Review of a minibinder for a DUF1330 domain-containing protein

The site on this DUF1330 domain-containing protein from Alphaproteobacteria offers a binder few large hydrophobic side chains to hold. It spreads across helix, strand and loop, and much of it is alanine, proline and glycine, interspersed with lysines. The chemical problem is to cover these small residues closely while compensating any polar groups that lose their water.

Target sequence: MTAHVIVIAKPDPGKAAGAKKYAESVQPLLKAAGVAPKLKGPIVETLAGKSSPATALVLEFPDHAAAKAFFEQEAYQDLIPLRDDSFLHMEIHILGPSA

The starting design is an 84-residue minibinder that meets the site mainly through its first two helices.

Starting sequence: SLFLRAAERTMLNFGKEAIRYYLKKYGKVSEKLRRDVLEQVRAFFEYYAAMMLDPDGDKELKKELEKVYERVVKKVEEIIKALQ

This is the structural model for those sequences.
Amino acid sequence: MTAHVIVIAKPDPGKAAGAKKYAESVQPLLKAAGVAPKLKGPIVETLAGKSSPATALVLEFPDHAAAKAFFEQEAYQDLIPLRDDSFLHMEIHILGPSA
Amino acid sequence: SLFLRAAERTMLNFGKEAIRYYLKKYGKVSEKLRRDVLEQVRAFFEYYAAMMLDPDGDKELKKELEKVYERVVKKVEEIIKALQ
């Protein structure tokens, strides 16, 4: 059963170079895994919530284990310090199946 | 195109946040503030392109997004000048 990952992100306005580097480093990992965004876009308006994120993605993986393995791989793990330094808001969630 | 208009809104909002960030950090408008803000806007454009575009297929869309970036730079510079 396919698994979906939602990513909601807001780069730190003083660290956008790090956010750029993170995005450029993650894209080849996604390509190598055969993962393309199912849905992507700018967030043009936040109707509720305290954060004001900039971008959203929905990624599609073959299953839950594949989604977890992607984020547990060494190449991604090596980017976590850069990710954590470069974004004011970063949420990465594996979604359950829809009805 | 709705995608390009949404991108412009998002980039401009980021630019305004960068202005507020550097005003707080430096306490005044200056050439250093202008340079640092525009550097952040450029980096955000490249972050956005990396996240939102297919590197193998969206070359024309990236060119249109570069035009959006150029409009945002002009608007950000106008905001900074108005604060001087």
């Amino acid at each position: 059963m396919t698994a979906h990952v939602i990513v909601i992100a807001k780069p730190d306005p003083g660290k956008a170079a790090g956010a750029k580097k993170y995005a450029e480093s993650v894209q080849p990992l996604l390509k190598a895994a055969g993962v393309a965004p199912k849905l992507k876009g700018p967030i043009v308006e936040t109707l509720a919530g305290k954060s004001s994120p900039a971008t959203a993605l929905v990624l599609e993986f073959p299953d839950h284990a594949a989604a977890k393995a992607f984020f547990e791989q060494e190449a991604y793990q090596d980017l976590i310090p850069l990710r954590d330094d470069s974004f004011l808001h970063m949420e990465i969630h594996i979604l359950g199946p829809s009805a | 195109s709705l995608f390009l208009r949404a991108a412009e809104r998002t980039m401009l909002n980021f630019g305004k946040e960068a202005i507020r960030y550097y005003l707080k950090k430096y306490g005044k408008v200056s050439e250093k503030l202008r340079r640092d803000v525009l550097e952040q806007v450029r980096a955000f454009f490249e972050y956005y392109a990396a996240m939102m575009l297919d590197p193998d297929g969206d070359k024309e869309l990236k060119k249109e997004l570069e035009k959006v970036y150029e409009r945002v730079v002009k608007k950000v510079e106008e905001i900074i000048k108005a604060l001087q």

All structures and changes in binding described here come from computation, not measurement. Each trial makes one replacement in the binder and is compared with the parent sequence, meaning the best design up to that point.

1. A50Y, in helix 2, is predicted to hurt binding. The alanine rests against target A23 and hydrogen-bonds through its backbone to target Q27. Tyrosine touches both and reaches target E24, but the hydrogen bond disappears, as does the contact between binder F14 and target D12. The ring may be too bulky to let the backbone approach as before. Alanine stays.

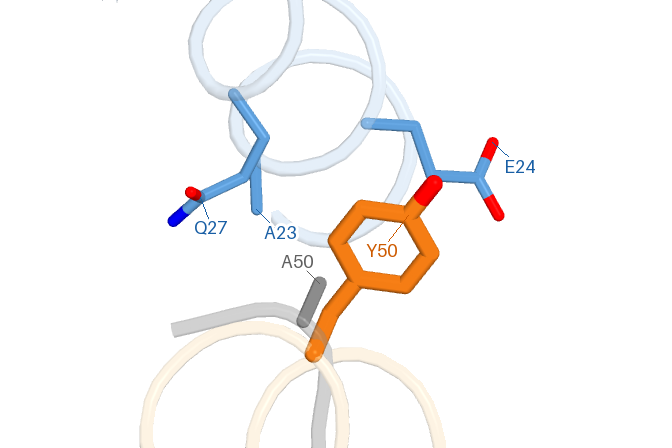
A50Y beside target A23, E24 and Q27, with the old side chain in gray, the new one in orange and target residues in blue. Throughout, dashed lines are the polar contacts of just the one model drawn; some don't hold up in repeat predictions, and the text doesn't count them.

2. The Y21S change, in helix 1, seems to hurt in the prediction. The tyrosine lies against P13 and G14 in a target loop, whereas serine makes no lasting contact. An aromatic ring is a good cover for proline and the exposed backbone of glycine, and serine is probably too short to substitute. Tyrosine is retained.

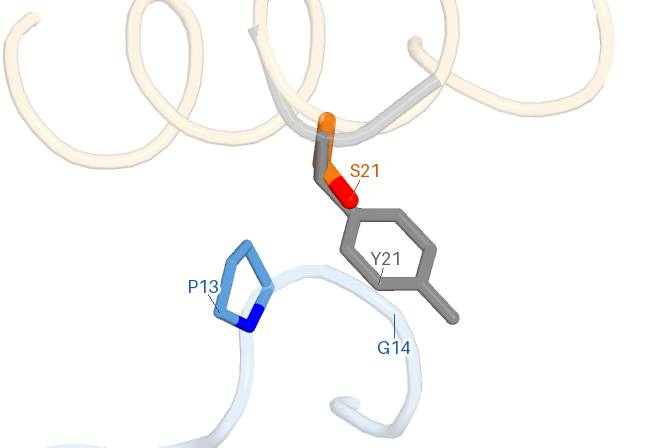
Y21S with target P13 and G14.

3. E17H, in helix 1, likely leaves complex formation about as favorable as before. Glutamate's salt bridge with target K10 gives way to histidine packing against target P13, while binder F14 loses touch with target P11 and D12. The new packing may offset these losses, or the salt bridge may be worth little. The parent sequence is unchanged.

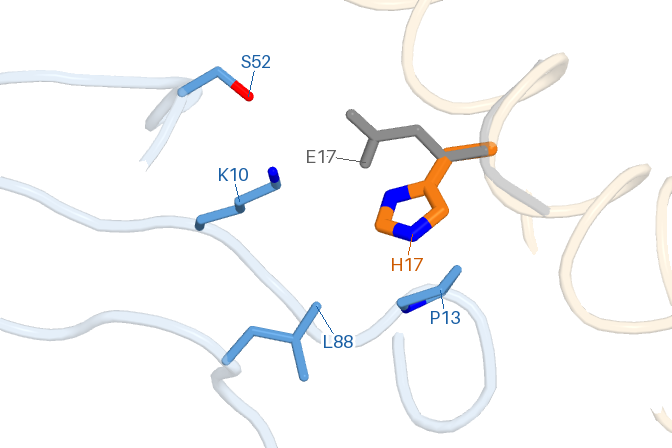
E17H with target K10, P13, S52 and L88.

4. The model suggests that Q40F, in helix 2, leaves affinity far lower than before. Glutamine sits against target P13 and G14 and hydrogen-bonds to the backbone of target K15 and A16. Phenylalanine touches target P13 and A16 but cannot form those bonds. Helix 1 contacts also shift: binder F14 trades target D12 and P13 for K10 and A54, binder A6 leaves target P42, and binder Y22 bonds to the backbone of target P13. These gains apparently cannot repay the lost polar pairing, and glutamine stays.

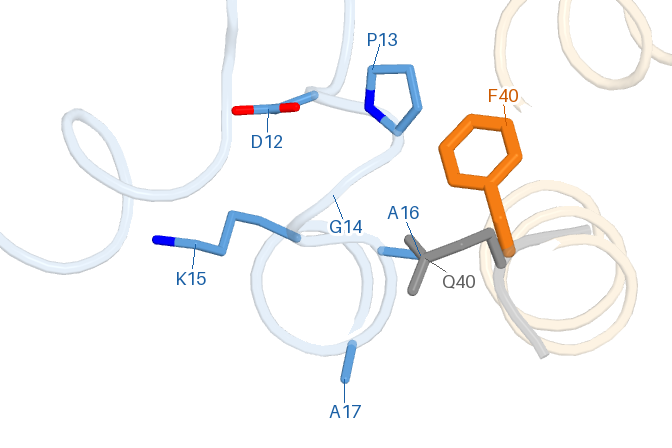
Q40F with target residues D12 through A17.

5. Given R9A, in helix 1, the variant is expected to roughly equal the parent sequence in binding. Arginine donates a hydrogen bond to the backbone of target V44, and alanine has no persistent contact. The bond appears to add little, perhaps because holding a long, flexible side chain in place costs about what it earns. The replacement is not carried forward.

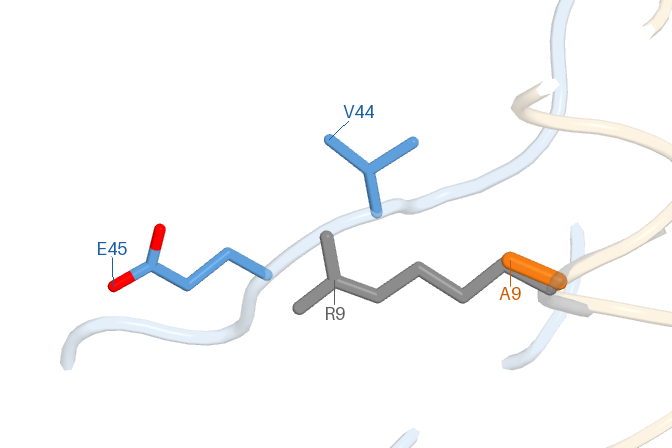
R9A with target V44 and E45.

6. With A7R, also in helix 1, affinity will probably stay put. Alanine only grazes target P42, and arginine settles against it. Meanwhile binder A6 loses that same proline and binder A43 loses target A17, so the larger residue may simply redistribute the packing. The parent sequence keeps its alanine.

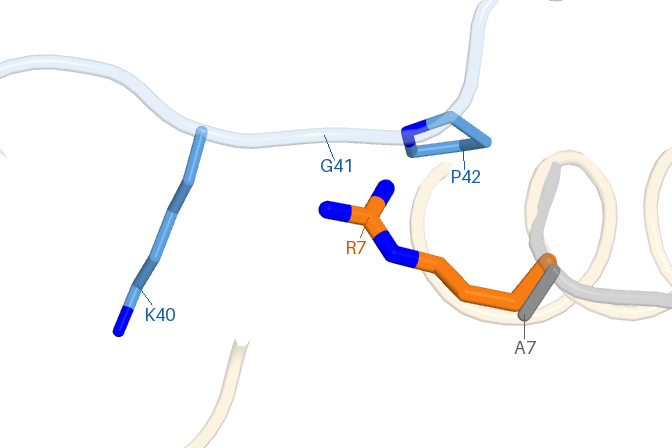
A7R with target K40, G41 and P42.

7. R9Q seems not to matter for predicted binding. Glutamine could donate a hydrogen bond, but it is shorter than arginine and merely brushes target V44, without bonding to its backbone. As with alanine, the result suggests that this bond is dispensable. Arginine remains.

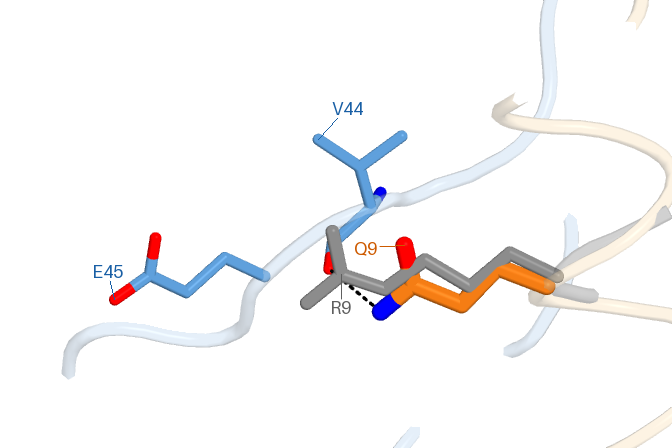
R9Q with target V44 and E45.

8. The Q40R change seems to hurt severely in the model. No reliable bound arrangement emerges, so there are no new contacts to interpret. Glutamine's amide oxygen can accept hydrogen bonds from the backbone NH groups of target K15 and A16. Arginine is longer, positive and a donor, which plausibly makes it a poor partner for them. It is set aside.

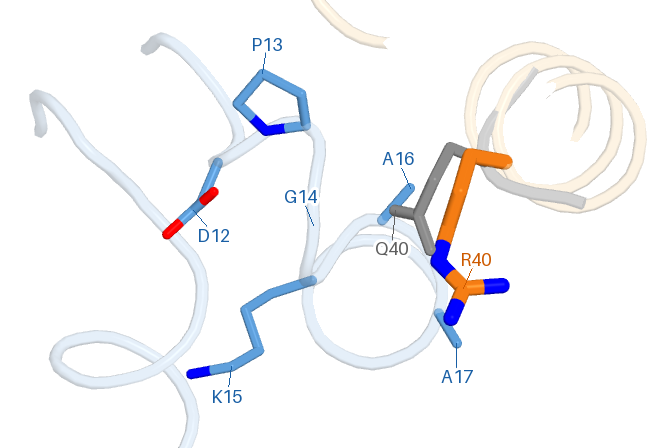
Q40R with target residues D12 through A17.

9. Q40K likely disfavors complex formation, by a large computed margin. The placement is again too uncertain to say what succeeds glutamine's backbone bonds. Charged lysine cannot accept a hydrogen bond, and it may also be repelled where the target loop enters a helix, since the start of a helix carries partial positive charge. The parent sequence stands.

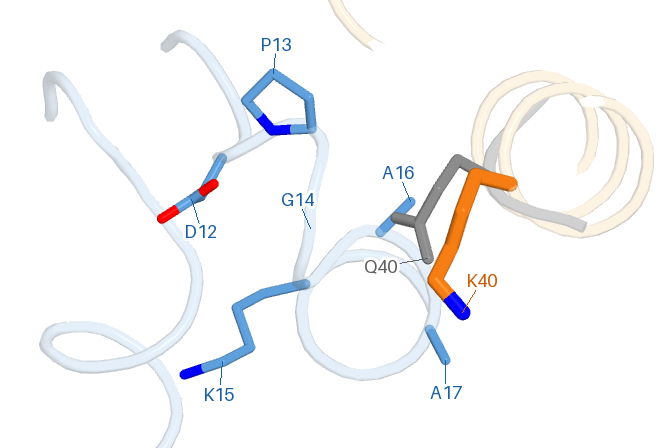
Q40K with target residues D12 through A17.

10. The model suggests that Q40Y leaves affinity much lower than before. It gives no trustworthy geometry, so contacts cannot explain the result. Tyrosine is neutral, which suggests that positive charge is not the only liability here. Its hydroxyl can accept a hydrogen bond, but at the end of a rigid ring it probably cannot sit where glutamine meets the target backbone. Glutamine is kept.

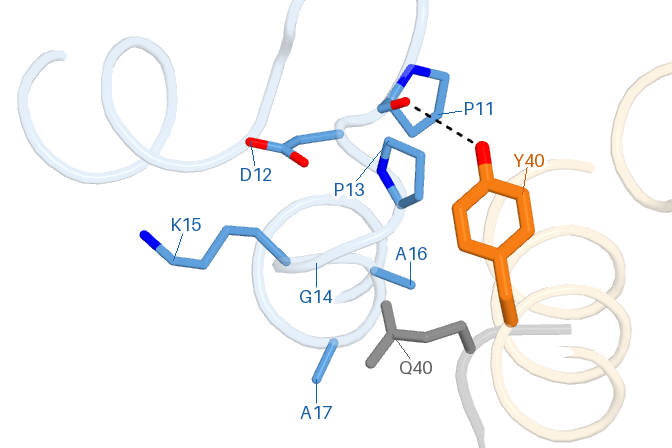
Q40Y with target residues P11 through A17.

11. Given Y48F, in helix 2, the variant is expected to surpass the parent sequence in binding. Both rings lie against target P42 and T55, and the only change elsewhere is that binder F14 loses target D12, so the contacts do not account for the gain. One possibility is that the tyrosine hydroxyl gives up water without finding a partner on the target, a cost phenylalanine avoids. Y48F becomes part of the parent sequence.

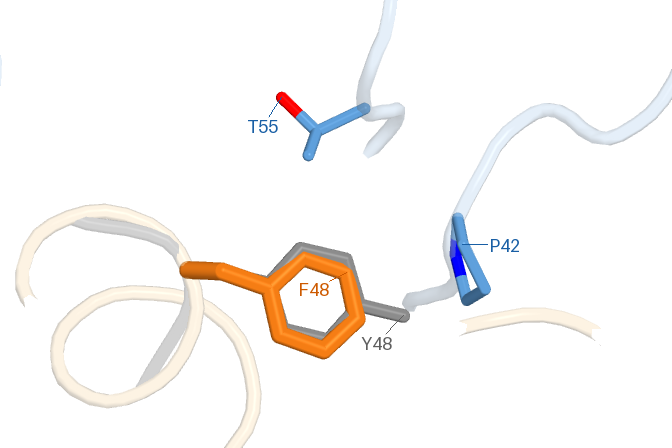
Y48F with target P42 and T55.

12. With Q40D, affinity is predicted to increase. Aspartate keeps glutamine's hydrogen bonds to the backbone of target K15 and A16 and extends them to G14. It gives up packing against target P13 but still touches target G14, which binder Y22 now reaches too. A compact carboxylate suits the NH groups at the start of a helix, so it probably acts as a cap, an interpretation that also fits the losses with aromatic and positive residues. Q40D joins Y48F in the parent sequence.

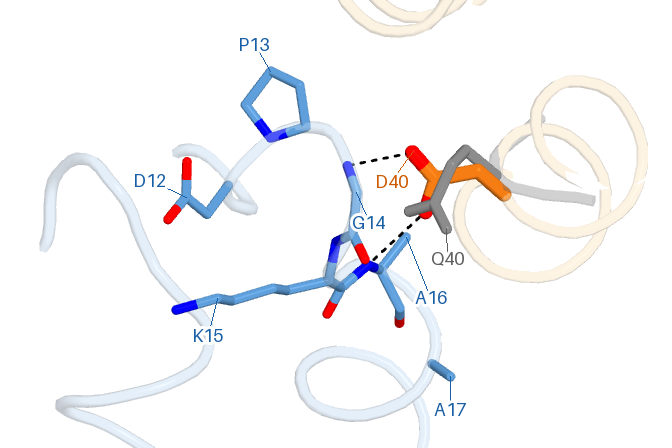
Q40D with target residues D12 through A17.

13. M52S, in helix 2, is predicted to weaken binding. Methionine lies across target strand residues K40, G41 and T55, and its backbone hydrogen-bonds to target K40. Serine only skims target K40, G41 and P42, and the bond is gone. The long nonpolar side chain may both cover the strands and hold its own backbone in bonding position. Methionine stays.

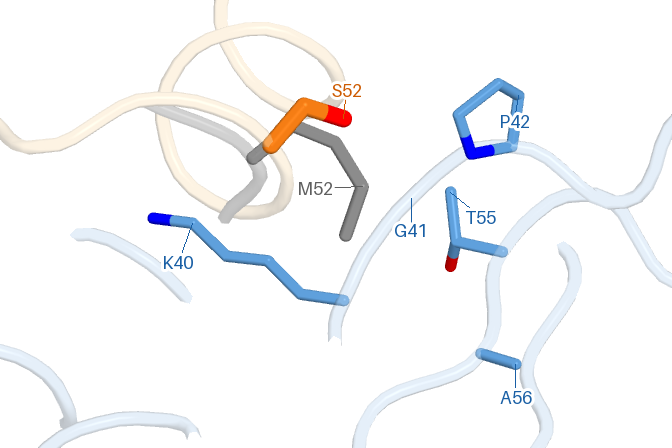
M52S with target K40, G41, P42, T55 and A56.

14. The R9M change seems to do essentially nothing to modelled binding. Methionine preserves much of arginine's length, but it loses the bond to the backbone of target V44 and makes only glancing contact there. Neither the charge nor the bond appears necessary in this parent sequence either. R9M is not adopted.

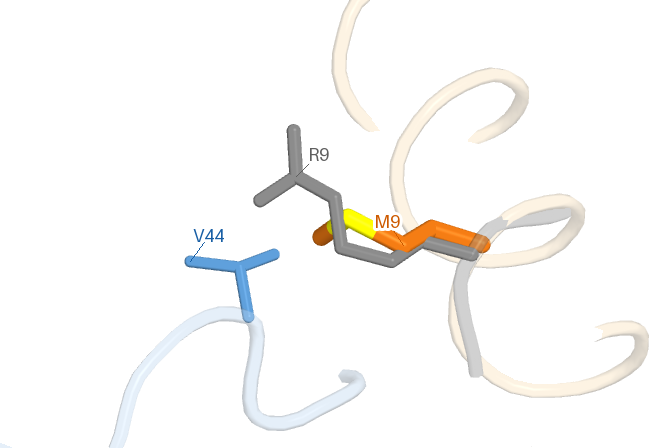
R9M with target V44.

15. D40F is expected to disfavor complex formation strongly. The ring contacts target P11, D12, P13 and A16, but the backbone bonds to target G14, K15 and A16 vanish. Binder R9, T10 and N13 gain packing against target V44, P42 and P53 respectively, while binder A6, T10 and F14 lose target P42, A54 and P13. As in trial 4, nonpolar contact seems unable to replace hydrogen bonds at this loop. Aspartate is retained.

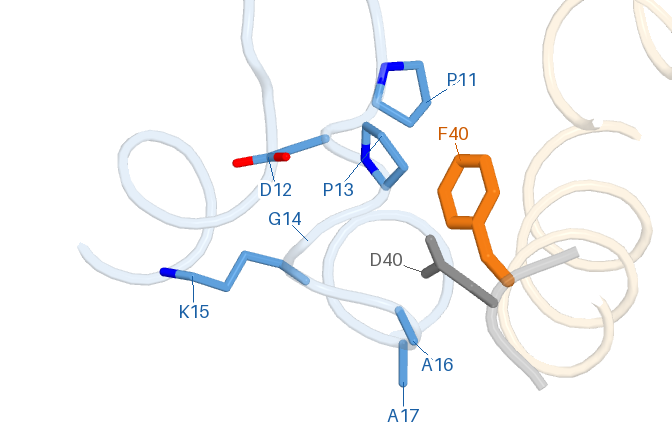
D40F with target residues P11 through A17.

16. The model suggests that Y22S, in helix 1, leaves affinity lower than before. Tyrosine has rested against target G14 since Q40D entered the parent sequence, and serine holds no stable contact with the target. The parallel with Y21S suggests that both neighboring rings help to cover this loop. Tyrosine stays.

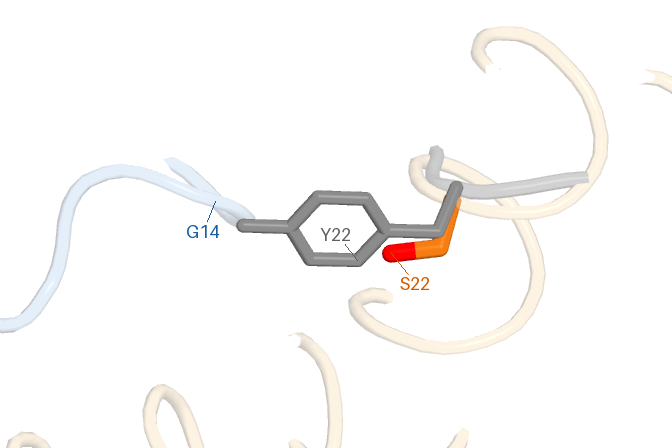
Y22S with target G14.

17. Given R9Y, the variant is expected to bind about as well as the parent sequence. Tyrosine exchanges arginine's hydrogen bond to the backbone of target V44 for packing against the same residue. Since alanine also makes no clear difference, neither interaction seems to contribute much. The parent sequence keeps arginine.

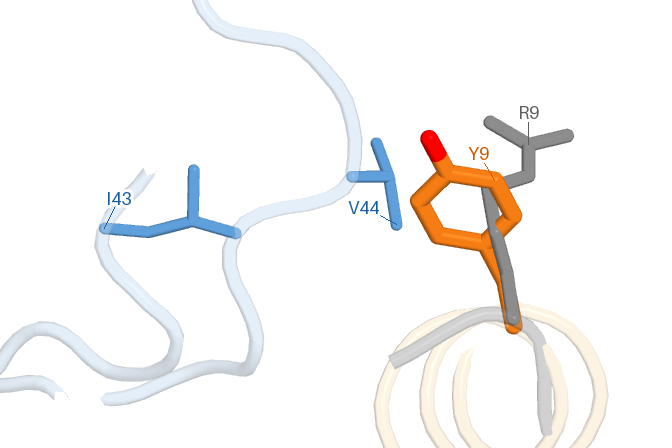
R9Y with target I43 and V44.

The best design in the series is the variant from trial 12, carrying Q40D and Y48F. It is predicted to bind far better than the starting design, and its interface is modelled with confidence.

Final sequence: SLFLRAAERTMLNFGKEAIRYYLKKYGKVSEKLRRDVLEDVRAFFEYFAAMMLDPDGDKELKKELEKVYERVVKKVEEIIKALQ

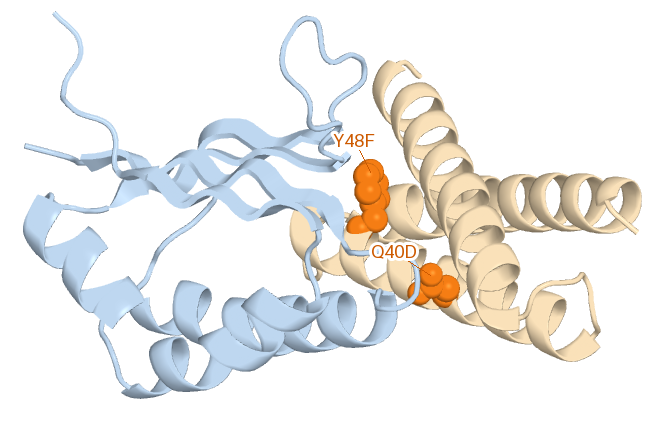
The whole final complex, with the target in pale blue, the binder in pale orange and the side chains changed by Q40D and Y48F as orange spheres.

Above all, the predictions favor a compact hydrogen-bond acceptor at binder position 40, facing the backbone of target G14, K15 and A16. Aspartate ranks first among the residues tried and glutamine second. Beside it, they favor tyrosine over serine at binder positions 21 and 22, which together cover target P13 and G14. Over the target strands they favor substantial nonpolar side chains: phenylalanine at binder position 48, against target P42 and T55, and methionine at binder position 52, against target K40, G41 and T55.

Binder F14, F44 and Y47 gather around target P11, with Y47 also hydrogen-bonding to target T55, and binder E46 forms a salt bridge with target K20. These positions are never varied, so their preferences remain open. Binder position 9 tolerates every side chain tried, and positions 7 and 17 each tolerate the one replacement examined.

The predictions argue against an aromatic or positive residue at binder position 40, a bulky ring in place of binder A50, and shortening binder Y21, Y22 or M52 to serine. They favor close cover of the target's small residues, provided that the backbone hydrogen bonds stay intact.